The target is a RelE/StbE family mRNA interferase toxin from a type II toxin-antitoxin system of the Parcubacteria group: MMRIFEGPRFEKGLARIPRSVQAKLASLLEILRGDPFDVRLHTKPLEEPLRGFFSFRIARDWRVLFRFLDSQEILLLGVKHRKDIYR

The starting binder is a 125-residue nanobody: QVQLQESGGGLVQAGGSLRLSCTTSGFDIDDELLSWFRQAPGEEREFVGEIYVPRGSTRYADSVKGRFTISRDNAKNTFYLQMNSLKTEDTAVYYCARFSGRSWLPGSRSVYDPWGQGTQVTVSS

Predicted starting complex, target first:
Amino acid sequence: MMRIFEGPRFEKGLARIPRSVQAKLASLLEILRGDPFDVRLHTKPLEEPLRGFFSFRIARDWRVLFRFLDSQEILLLGVKHRKDIYR
Amino acid sequence: QVQLQESGGGLVQAGGSLRLSCTTSGFDIDDELLSWFRQAPGEEREFVGEIYVPRGSTRYADSVKGRFTISRDNAKNTFYLQMNSLKTEDTAVYYCARFSGRSWLPGSRSVYDPWGQGTQVTVSS
């Protein structure tokens, strides 16, 4: 079972997403706590300069950036609509 | 203005040590994810290591693990790269950077913002 920490940029991003997306995220965070690589998350590793970081999906259009602090701890770093990832 | 400034670079013999400092202004480091990168001539900038300040958790590239250590001093708004057992392949310009999350695009310099101006480290044999 993973311990989840929320970074300040994740907290800022969370405040700006629709409430329906926030509700889906809450459900996915329980899945993440159990298994960060559960297929429902669609977790993928990222490339440089974010090598060692991962993302998971909230439905089709939203992404959460995270990394492991250790084998049992996760830091959430951001949440964005996929259209904003390149900005 | 949000700024980072590296210092402590120089010329050192192989096997030697250096400590780099990165002093921040315009923000406190207390809640930040802070990183060191380096770039040798003709190469892409490469990750060296990072610290998540609230937890003190560090992560390092394989090429430096065991030789380099990142630490911080929140009261001075400064974090450090202690480099031990230096090798000629460690020769590079070293940059500090703050994770911004503005872009997640591979290769984007906006993933980190701001960046320092860089400090030269030269390791002679």
């Amino acid at each position: 079972m993973m311990r989840i920490f929320e970074g300040p940029r994740f907290e800022k991003g969370l405040a700006r997403i629709p409430r329906s997306v926030q509700a889906k995220l809450a459900s996915l965070l329980e899945i993440l706590r159990g298994d960060p690589f559960d297929v429902r998350l669609h977790t993928k590793p990222l490339e440089e300069p974010l090598r060692g970081f991962f993302s998971f999906r909230i439905a089709r259009d939203w992404r959460v950036l995270f990394r492991f602090l250790d084998s049992q701890e996760i830091l959430l770093l951001g949440v964005k609509h996929r259209k904003d990832i390149y900005r | 203005q949000v700024q980072l400034q590296e210092s402590g670079g120089g010329l050192v013999q192989a096997g030697g040590s250096l400590r780099l400092s990165c002093t921040t202004s315009g923000f406190d480091i207390d809640d930040e994810l802070l990183s060191w990168f380096r770039q040798a001539p003709g190469e892409e900038r490469e990750f060296v290591g990072e610290i998540y300040v609230p937890r003190g958790s560090t992560r390092y590239a394989d090429s430096v693990k065991g030789r380099f250590t990142i630490s911080r001093d929140n009261a001075k708004n400064t974090f450090y790269l202690q480099m031990n057992s230096l090798k000629t392949e460690d020769t590079a310009v070293y940059y500090c950077a703050r994770f911004s999350g503005r872009s997640w695009l591979p290769g984007s310099r906006s993933v980190y913002d701001p960046w320092g101006q860089g400090t030269q480290v030269t390791v002679s044999s």

The site spans target strands bearing the hydrophobic residues F5, L65, L69, L75 and L77 and the charged residues R63, R67, E73 and K80. It also takes in the target loops around R9 and from L46 to F53, and the chain end around I85. The nanobody meets this surface with its three binding loops, CDR1, CDR2 and CDR3. Both chains are numbered sequentially, without an antibody scheme.

All structures and effects here are computed predictions, and none is measured. Each mutant is built on and compared with the best design so far, called the parent sequence.

## L105A

Predicted affinity increases with L105A in CDR3. The leucine rests against target Y86, and alanine keeps that contact with only a methyl group. The extra bulk therefore seems unnecessary, although the contacts do not explain why removing it helps. A105 is carried forward.

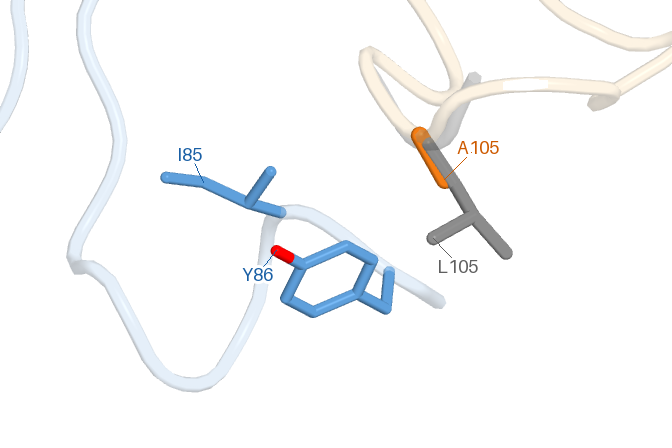
L105A beside target I85 and Y86, with the old side chain in gray, the new one in orange and target residues in blue. Here and below, any dashes link polar atoms that lie close in one sampled model; the text follows the consensus of the predictions, so the two can differ.

## S110R

The CDR3 replacement S110R has a strongly negative predicted effect. The serine has no steady contact with the target, yet the mutant cannot be placed with confidence. A long, positive side chain may be hard to accommodate near target R67, but this is an inference. The parent sequence stands.

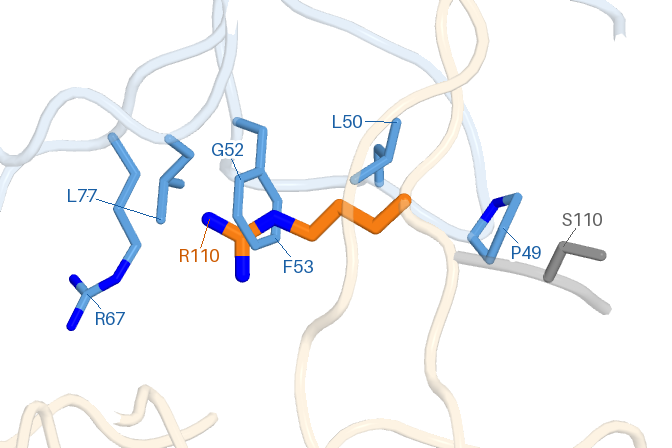
S110R laid onto the parent's pose, with target P49, L50, F53 and R67.

## R55V and S100Y

Together, R55V and S100Y are expected to reduce affinity greatly. In CDR2, R55 lies against target F5 and forms a salt bridge with E73, while S100 in CDR3 has a backbone hydrogen bond with target R9. Valine cannot make the salt bridge, and tyrosine may crowd the loop. No reliable complex emerges, and the two effects cannot be separated.

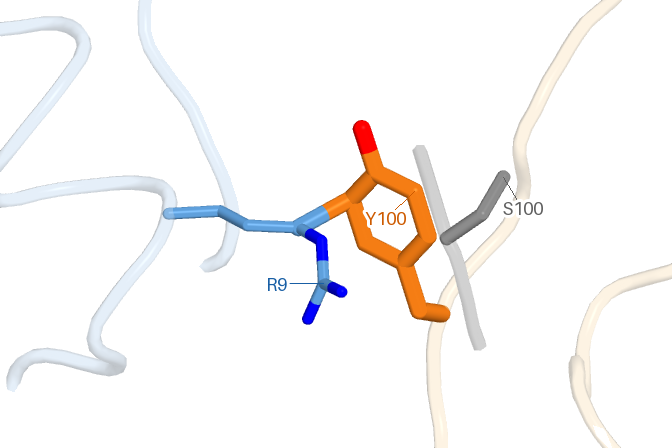
S100Y, one of the two replacements, with target R9.

## Y52F and S57P

Predicted affinity is far lower with Y52F and S57P in CDR2. Both original residues touch target L69, and the tyrosine also reaches L75. Phenylalanine keeps the ring but lacks the hydroxyl, whereas proline restricts the backbone and removes its amide hydrogen. Either could unsettle the loop, and the mutant's binding mode is uncertain.

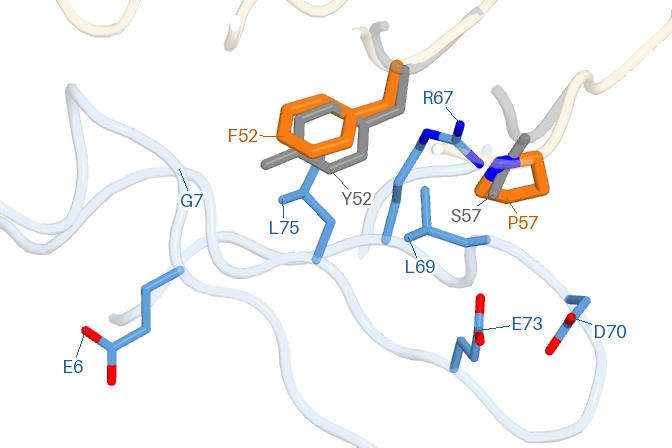
Y52F and S57P laid onto the parent's pose, with target R67, L69, E73 and L75.

## W104L

With W104L in CDR3, predicted affinity decreases sharply. The tryptophan sits among target L50, R63, V64, L65, G78, V79, K80 and I85, and its backbone hydrogen-bonds to that of I85. Leucine yields no dependable placement, suggesting that hydrophobicity alone cannot stand in for the broad indole ring in this pocket.

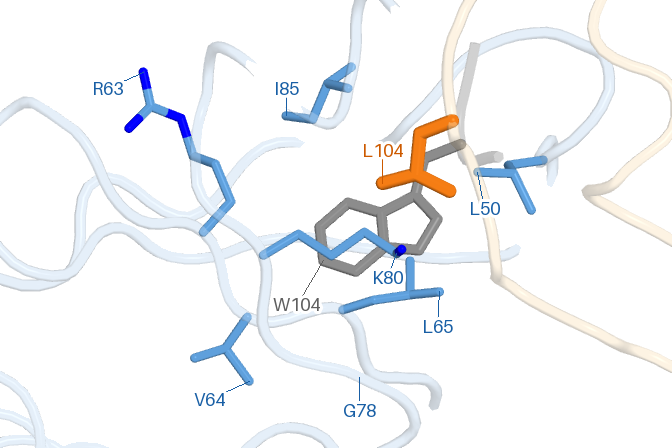
W104L among target L50, R63, L65, K80 and I85.

## F99L and S100F

The predicted effect of combining F99L and S100F is strongly negative. Binder F99, in CDR3, lies against target R9, F53, L65 and L77, next to the backbone hydrogen bond made by binder S100. Shifting the aromatic ring one position along may leave that patch poorly covered, but the complex is unresolved and neither replacement can be blamed alone.

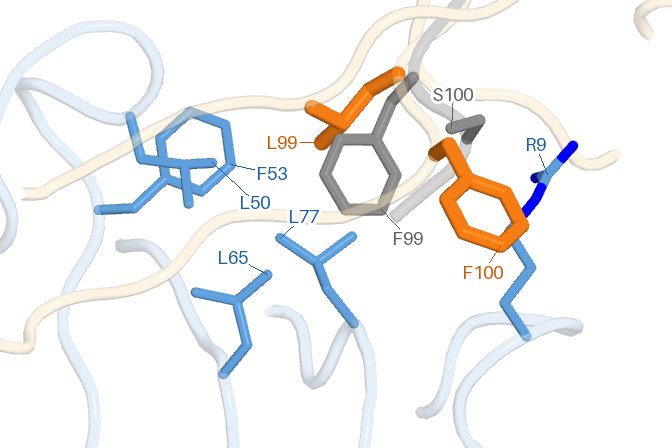
F99L and S100F laid onto the parent's pose, with target R9, F53, L65 and L77.

## F99H

On its own, F99H makes predicted affinity much lower. Histidine retains a flat ring but is smaller and more polar, probably a poor match for target F53, L65 and L77. With no trustworthy structure for the mutant, this reading rests on the contacts of the phenylalanine.

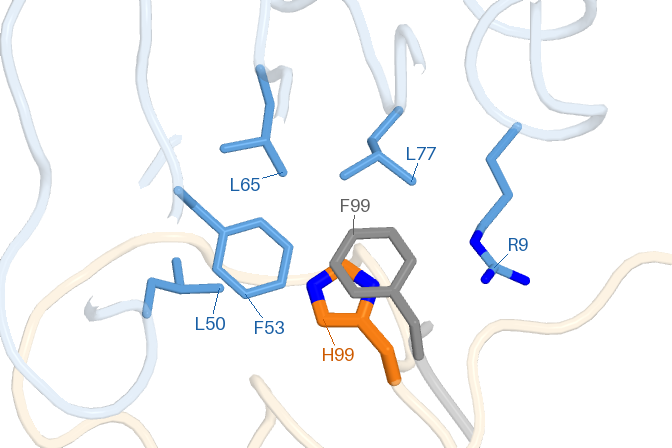
F99H with target R9, L50, F53, L65 and L77.

## E50G and R55V

A large decrease in predicted affinity follows E50G and R55V. The pair removes the CDR2 salt bridges from binder E50 to target R67 and from binder R55 to target E73. Losing these complementary charges plausibly explains why no convincing complex is found, though the share due to E50G is unknown.

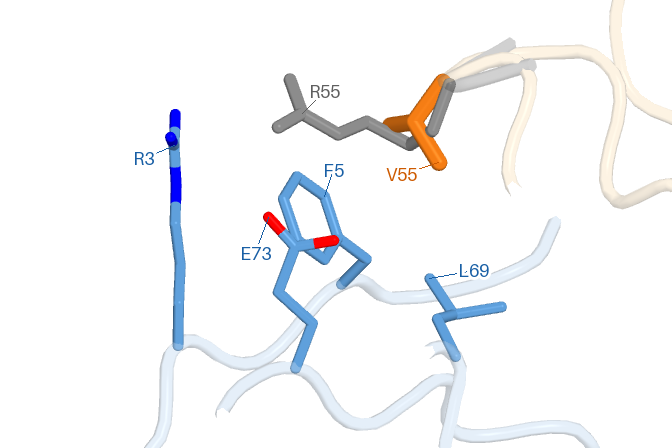
R55V from the double mutant laid onto the parent's pose, with target R3, F5, L69 and E73.

## R55Y

R55Y is expected to reduce affinity severely. Tyrosine could in principle lie against target F5 and would remove a positive charge close to target R3, yet the mutant has no well-defined position. The salt bridge to target E73 thus appears to outweigh that repulsion, which also fits both mutants containing R55V.

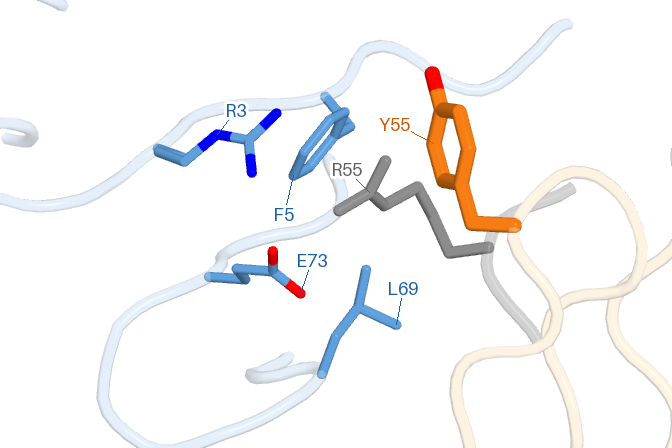
R55Y with target R3, F5, L69 and E73.

## W104D

Predicted affinity is far lower for W104D. Aspartate offers a short, charged side chain where tryptophan covers target L50, L65 and I85. Target R63 and K80 are positive, but apparently cannot compensate for the lost packing and the cost of burying a carboxylate. The bound arrangement is uncertain.

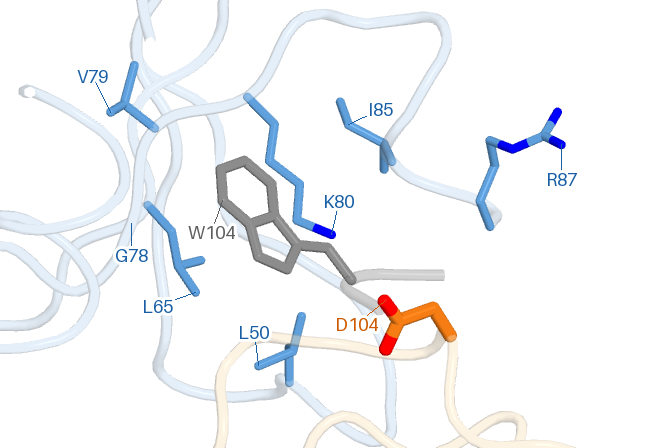
W104D laid onto the parent's pose, with target L50, L65, K80 and I85.

## E32Y and W104G

Pairing E32Y with W104G has a large negative predicted effect. Tyrosine gives up the salt bridge between E32 in CDR1 and target R9, and glycine leaves no side chain for the tryptophan's pocket. The mutant cannot be reliably positioned. The other replacements of W104 suggest that glycine could suffice for the loss, but it is not isolated here.

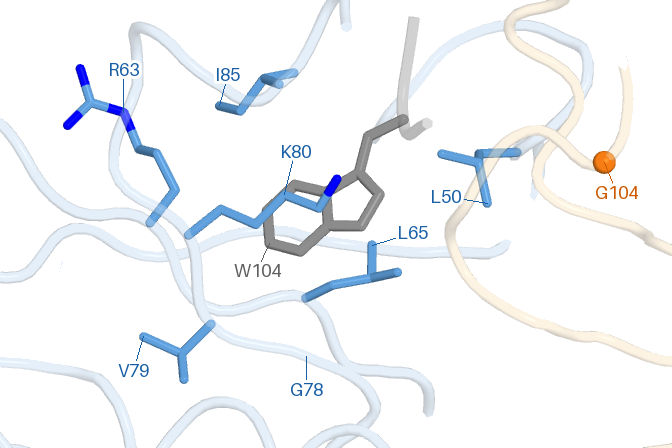
W104G from the double mutant laid onto the parent's pose, with target L50, R63, L65 and I85.

## R59L and F99N

Predicted affinity decreases steeply with R59L and F99N. Leucine removes a CDR2 positive charge near target R67, while asparagine puts a small polar amide in place of the ring facing target F53, L65 and L77. No credible complex results. The outcome resembles that of F99H, although R59L may also contribute. The parent sequence still carries only L105A.

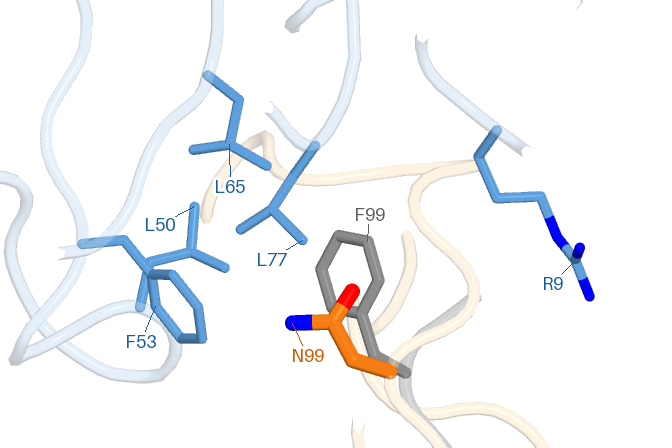
F99N, one of the two replacements, with target R9, F53, L65 and L77.

## S57I and A105W

The mutant with S57I and A105W has lower predicted affinity. Isoleucine keeps the serine's contact with target L69, but tryptophan trades target Y86 for target S55, R63 and I85. Elsewhere, binder L33 loses target F53, and binder G107 loses its backbone hydrogen bond to target E48. The bulky ring may displace CDR3, though the isoleucine's role is not separated. Neither is kept.

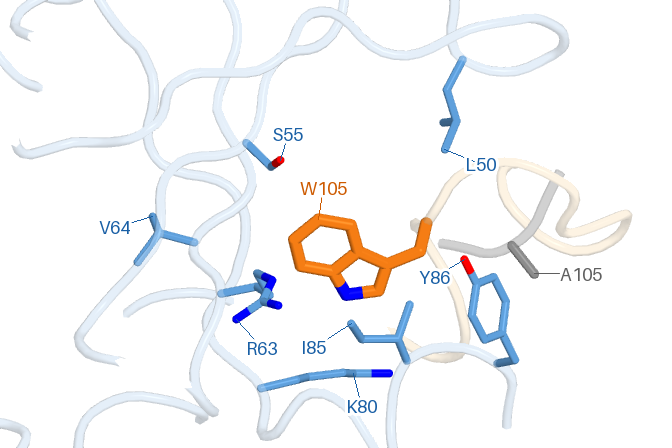
A105W with target S55, R63, I85 and Y86.

## V111A

V111A in CDR3 is expected to enhance affinity greatly. Valine touches target P49 and L50, whereas alanine touches only L50. New packing appears between binder R59 and target R67, binder F99 and target L50, and binder P106 and target E47, although binder W104 loses target V79. The smaller side chain may let the nanobody settle closer to the target loop. A111 joins A105 in the parent sequence.

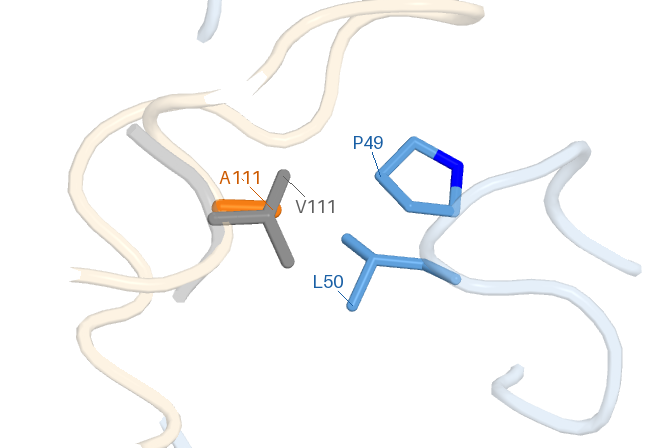
V111A beside target P49 and L50.

## S103M and P106L

Predicted affinity is much lower when CDR3 carries S103M and P106L. The serine grazes target L50, K80 and I85 to R87, while methionine only brushes K80. Leucine exchanges the proline's packing against target E47 for a glancing contact with Y86.

Binder R59 and A105 gain contacts with target G52 and I85, respectively. However, binder F99 loses target R9, and binder W104 loses both target G78 and the hydrogen bond to I85. One or both replacements probably distort the loop that presents the tryptophan, and neither is kept.

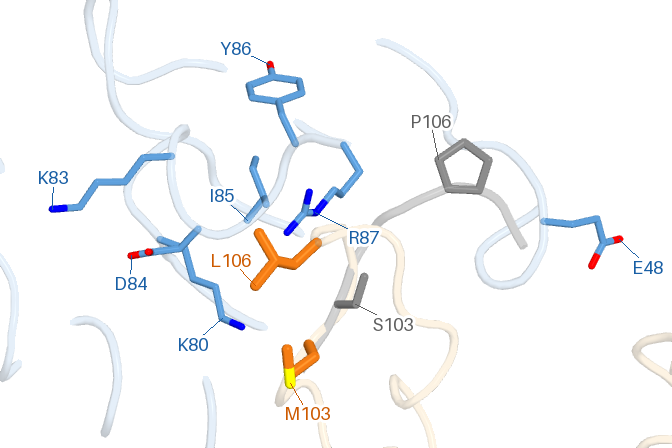
S103M and P106L with target E48, K80, I85, Y86 and R87.

## W104F

The predicted effect of W104F is strongly negative. Phenylalanine stays in the pocket, touching target R63, L65, G78, K80 and I85 and keeping the backbone bond to I85. It no longer reaches target L50 or V64, and binder G101 loses its hydrogen bond to target K80. As with the other replacements here, the side chain seems too small to fill the site.

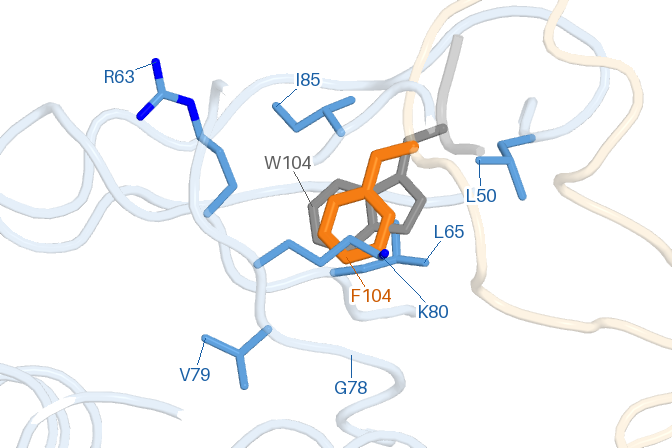
W104F among target L50, R63, L65, K80 and I85.

## E32D

Predicted affinity is essentially unchanged by E32D. Aspartate keeps the negative charge but is one methylene shorter, and the salt bridge to target R9 disappears with no steady contact in its place. That bridge may contribute little, or the charge may still help from a distance. The parent sequence retains E32.

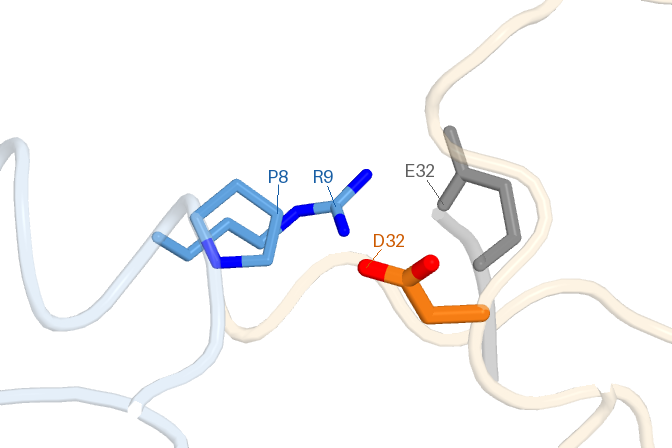
E32D with target P8 and R9.

## S108P

S108P in CDR3 is expected to reduce affinity. Serine only skims target P49, and proline has no lasting contact. Its neighbours, however, lose theirs: binder P106 leaves target E47, and binder G107 loses its backbone hydrogen bond to target E48. Proline probably bends the backbone away from this target loop, and S108 is retained.

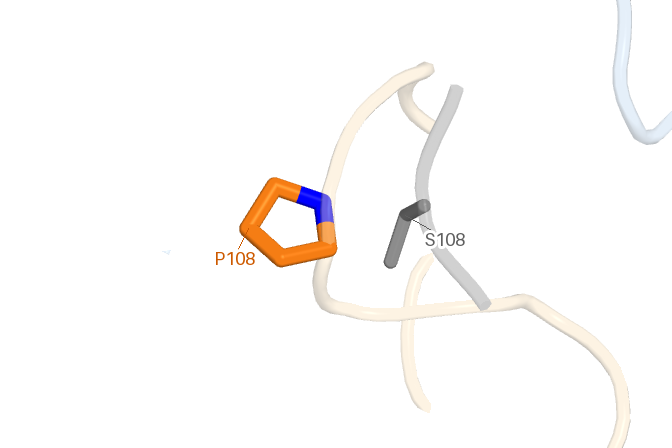
S108P, with the parent binder laid onto the mutant's pose and no target residue near enough to draw.

## D28T and A105G

With D28T and A105G, predicted affinity is higher. Position 28 in CDR1 has no steady target contact before or after. At 105, glycine exchanges packing against target Y86 for light touches on E48, P49, I85 and Y86. Backbone freedom may help CDR3 settle, but an indirect effect of D28T is also possible. Both are kept.

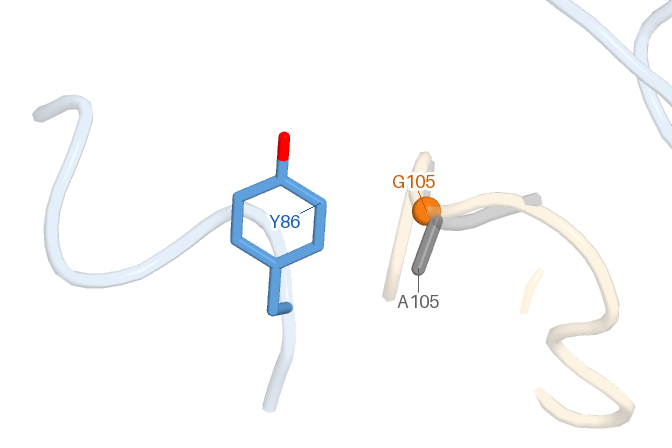
A105G beside target Y86.

## What the predictions favor

The best design carries D28T, L105G and V111A relative to the start, and its predicted affinity is far higher: QVQLQESGGGLVQAGGSLRLSCTTSGFTIDDELLSWFRQAPGEEREFVGEIYVPRGSTRYADSVKGRFTISRDNAKNTFYLQMNSLKTEDTAVYYCARFSGRSWGPGSRSAYDPWGQGTQVTVSS

Its interface is modelled with confidence. Contacts absent from the start include binder framework residue F37 against target P49, binder Y112 against target P49 and L50, and a hydrogen bond from binder S103 to the backbone of target I85.

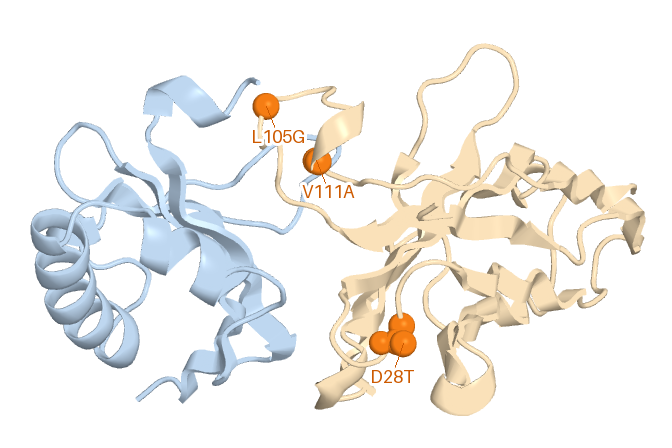
The final complex, with the target in pale blue, the binder in pale orange and the side chains that differ from the start as orange spheres.

The predictions favor a binder with tryptophan at 104 to fill the pocket between target L50 and I85, phenylalanine at 99 to cover target F53, L65 and L77, and arginine at 55 to pair with target E73. Single replacements support each of these. Binder E50, facing target R67, and Y52 and S57, facing target L69, also seem worth keeping, as do binder S103 and P106, but their evidence comes only from double mutants. The salt bridge from binder E32 appears dispensable when the charge is preserved.

Around these anchors, the predictions favor small side chains: alanine at binder position 111, and alanine or glycine at 105. They disfavor smaller or more polar residues at 99 and 104, arginine at 110 and proline at 108. Less certainly, they also disfavor added bulk at 100, 103 and 105, where it may disturb the fit of CDR3 against the target.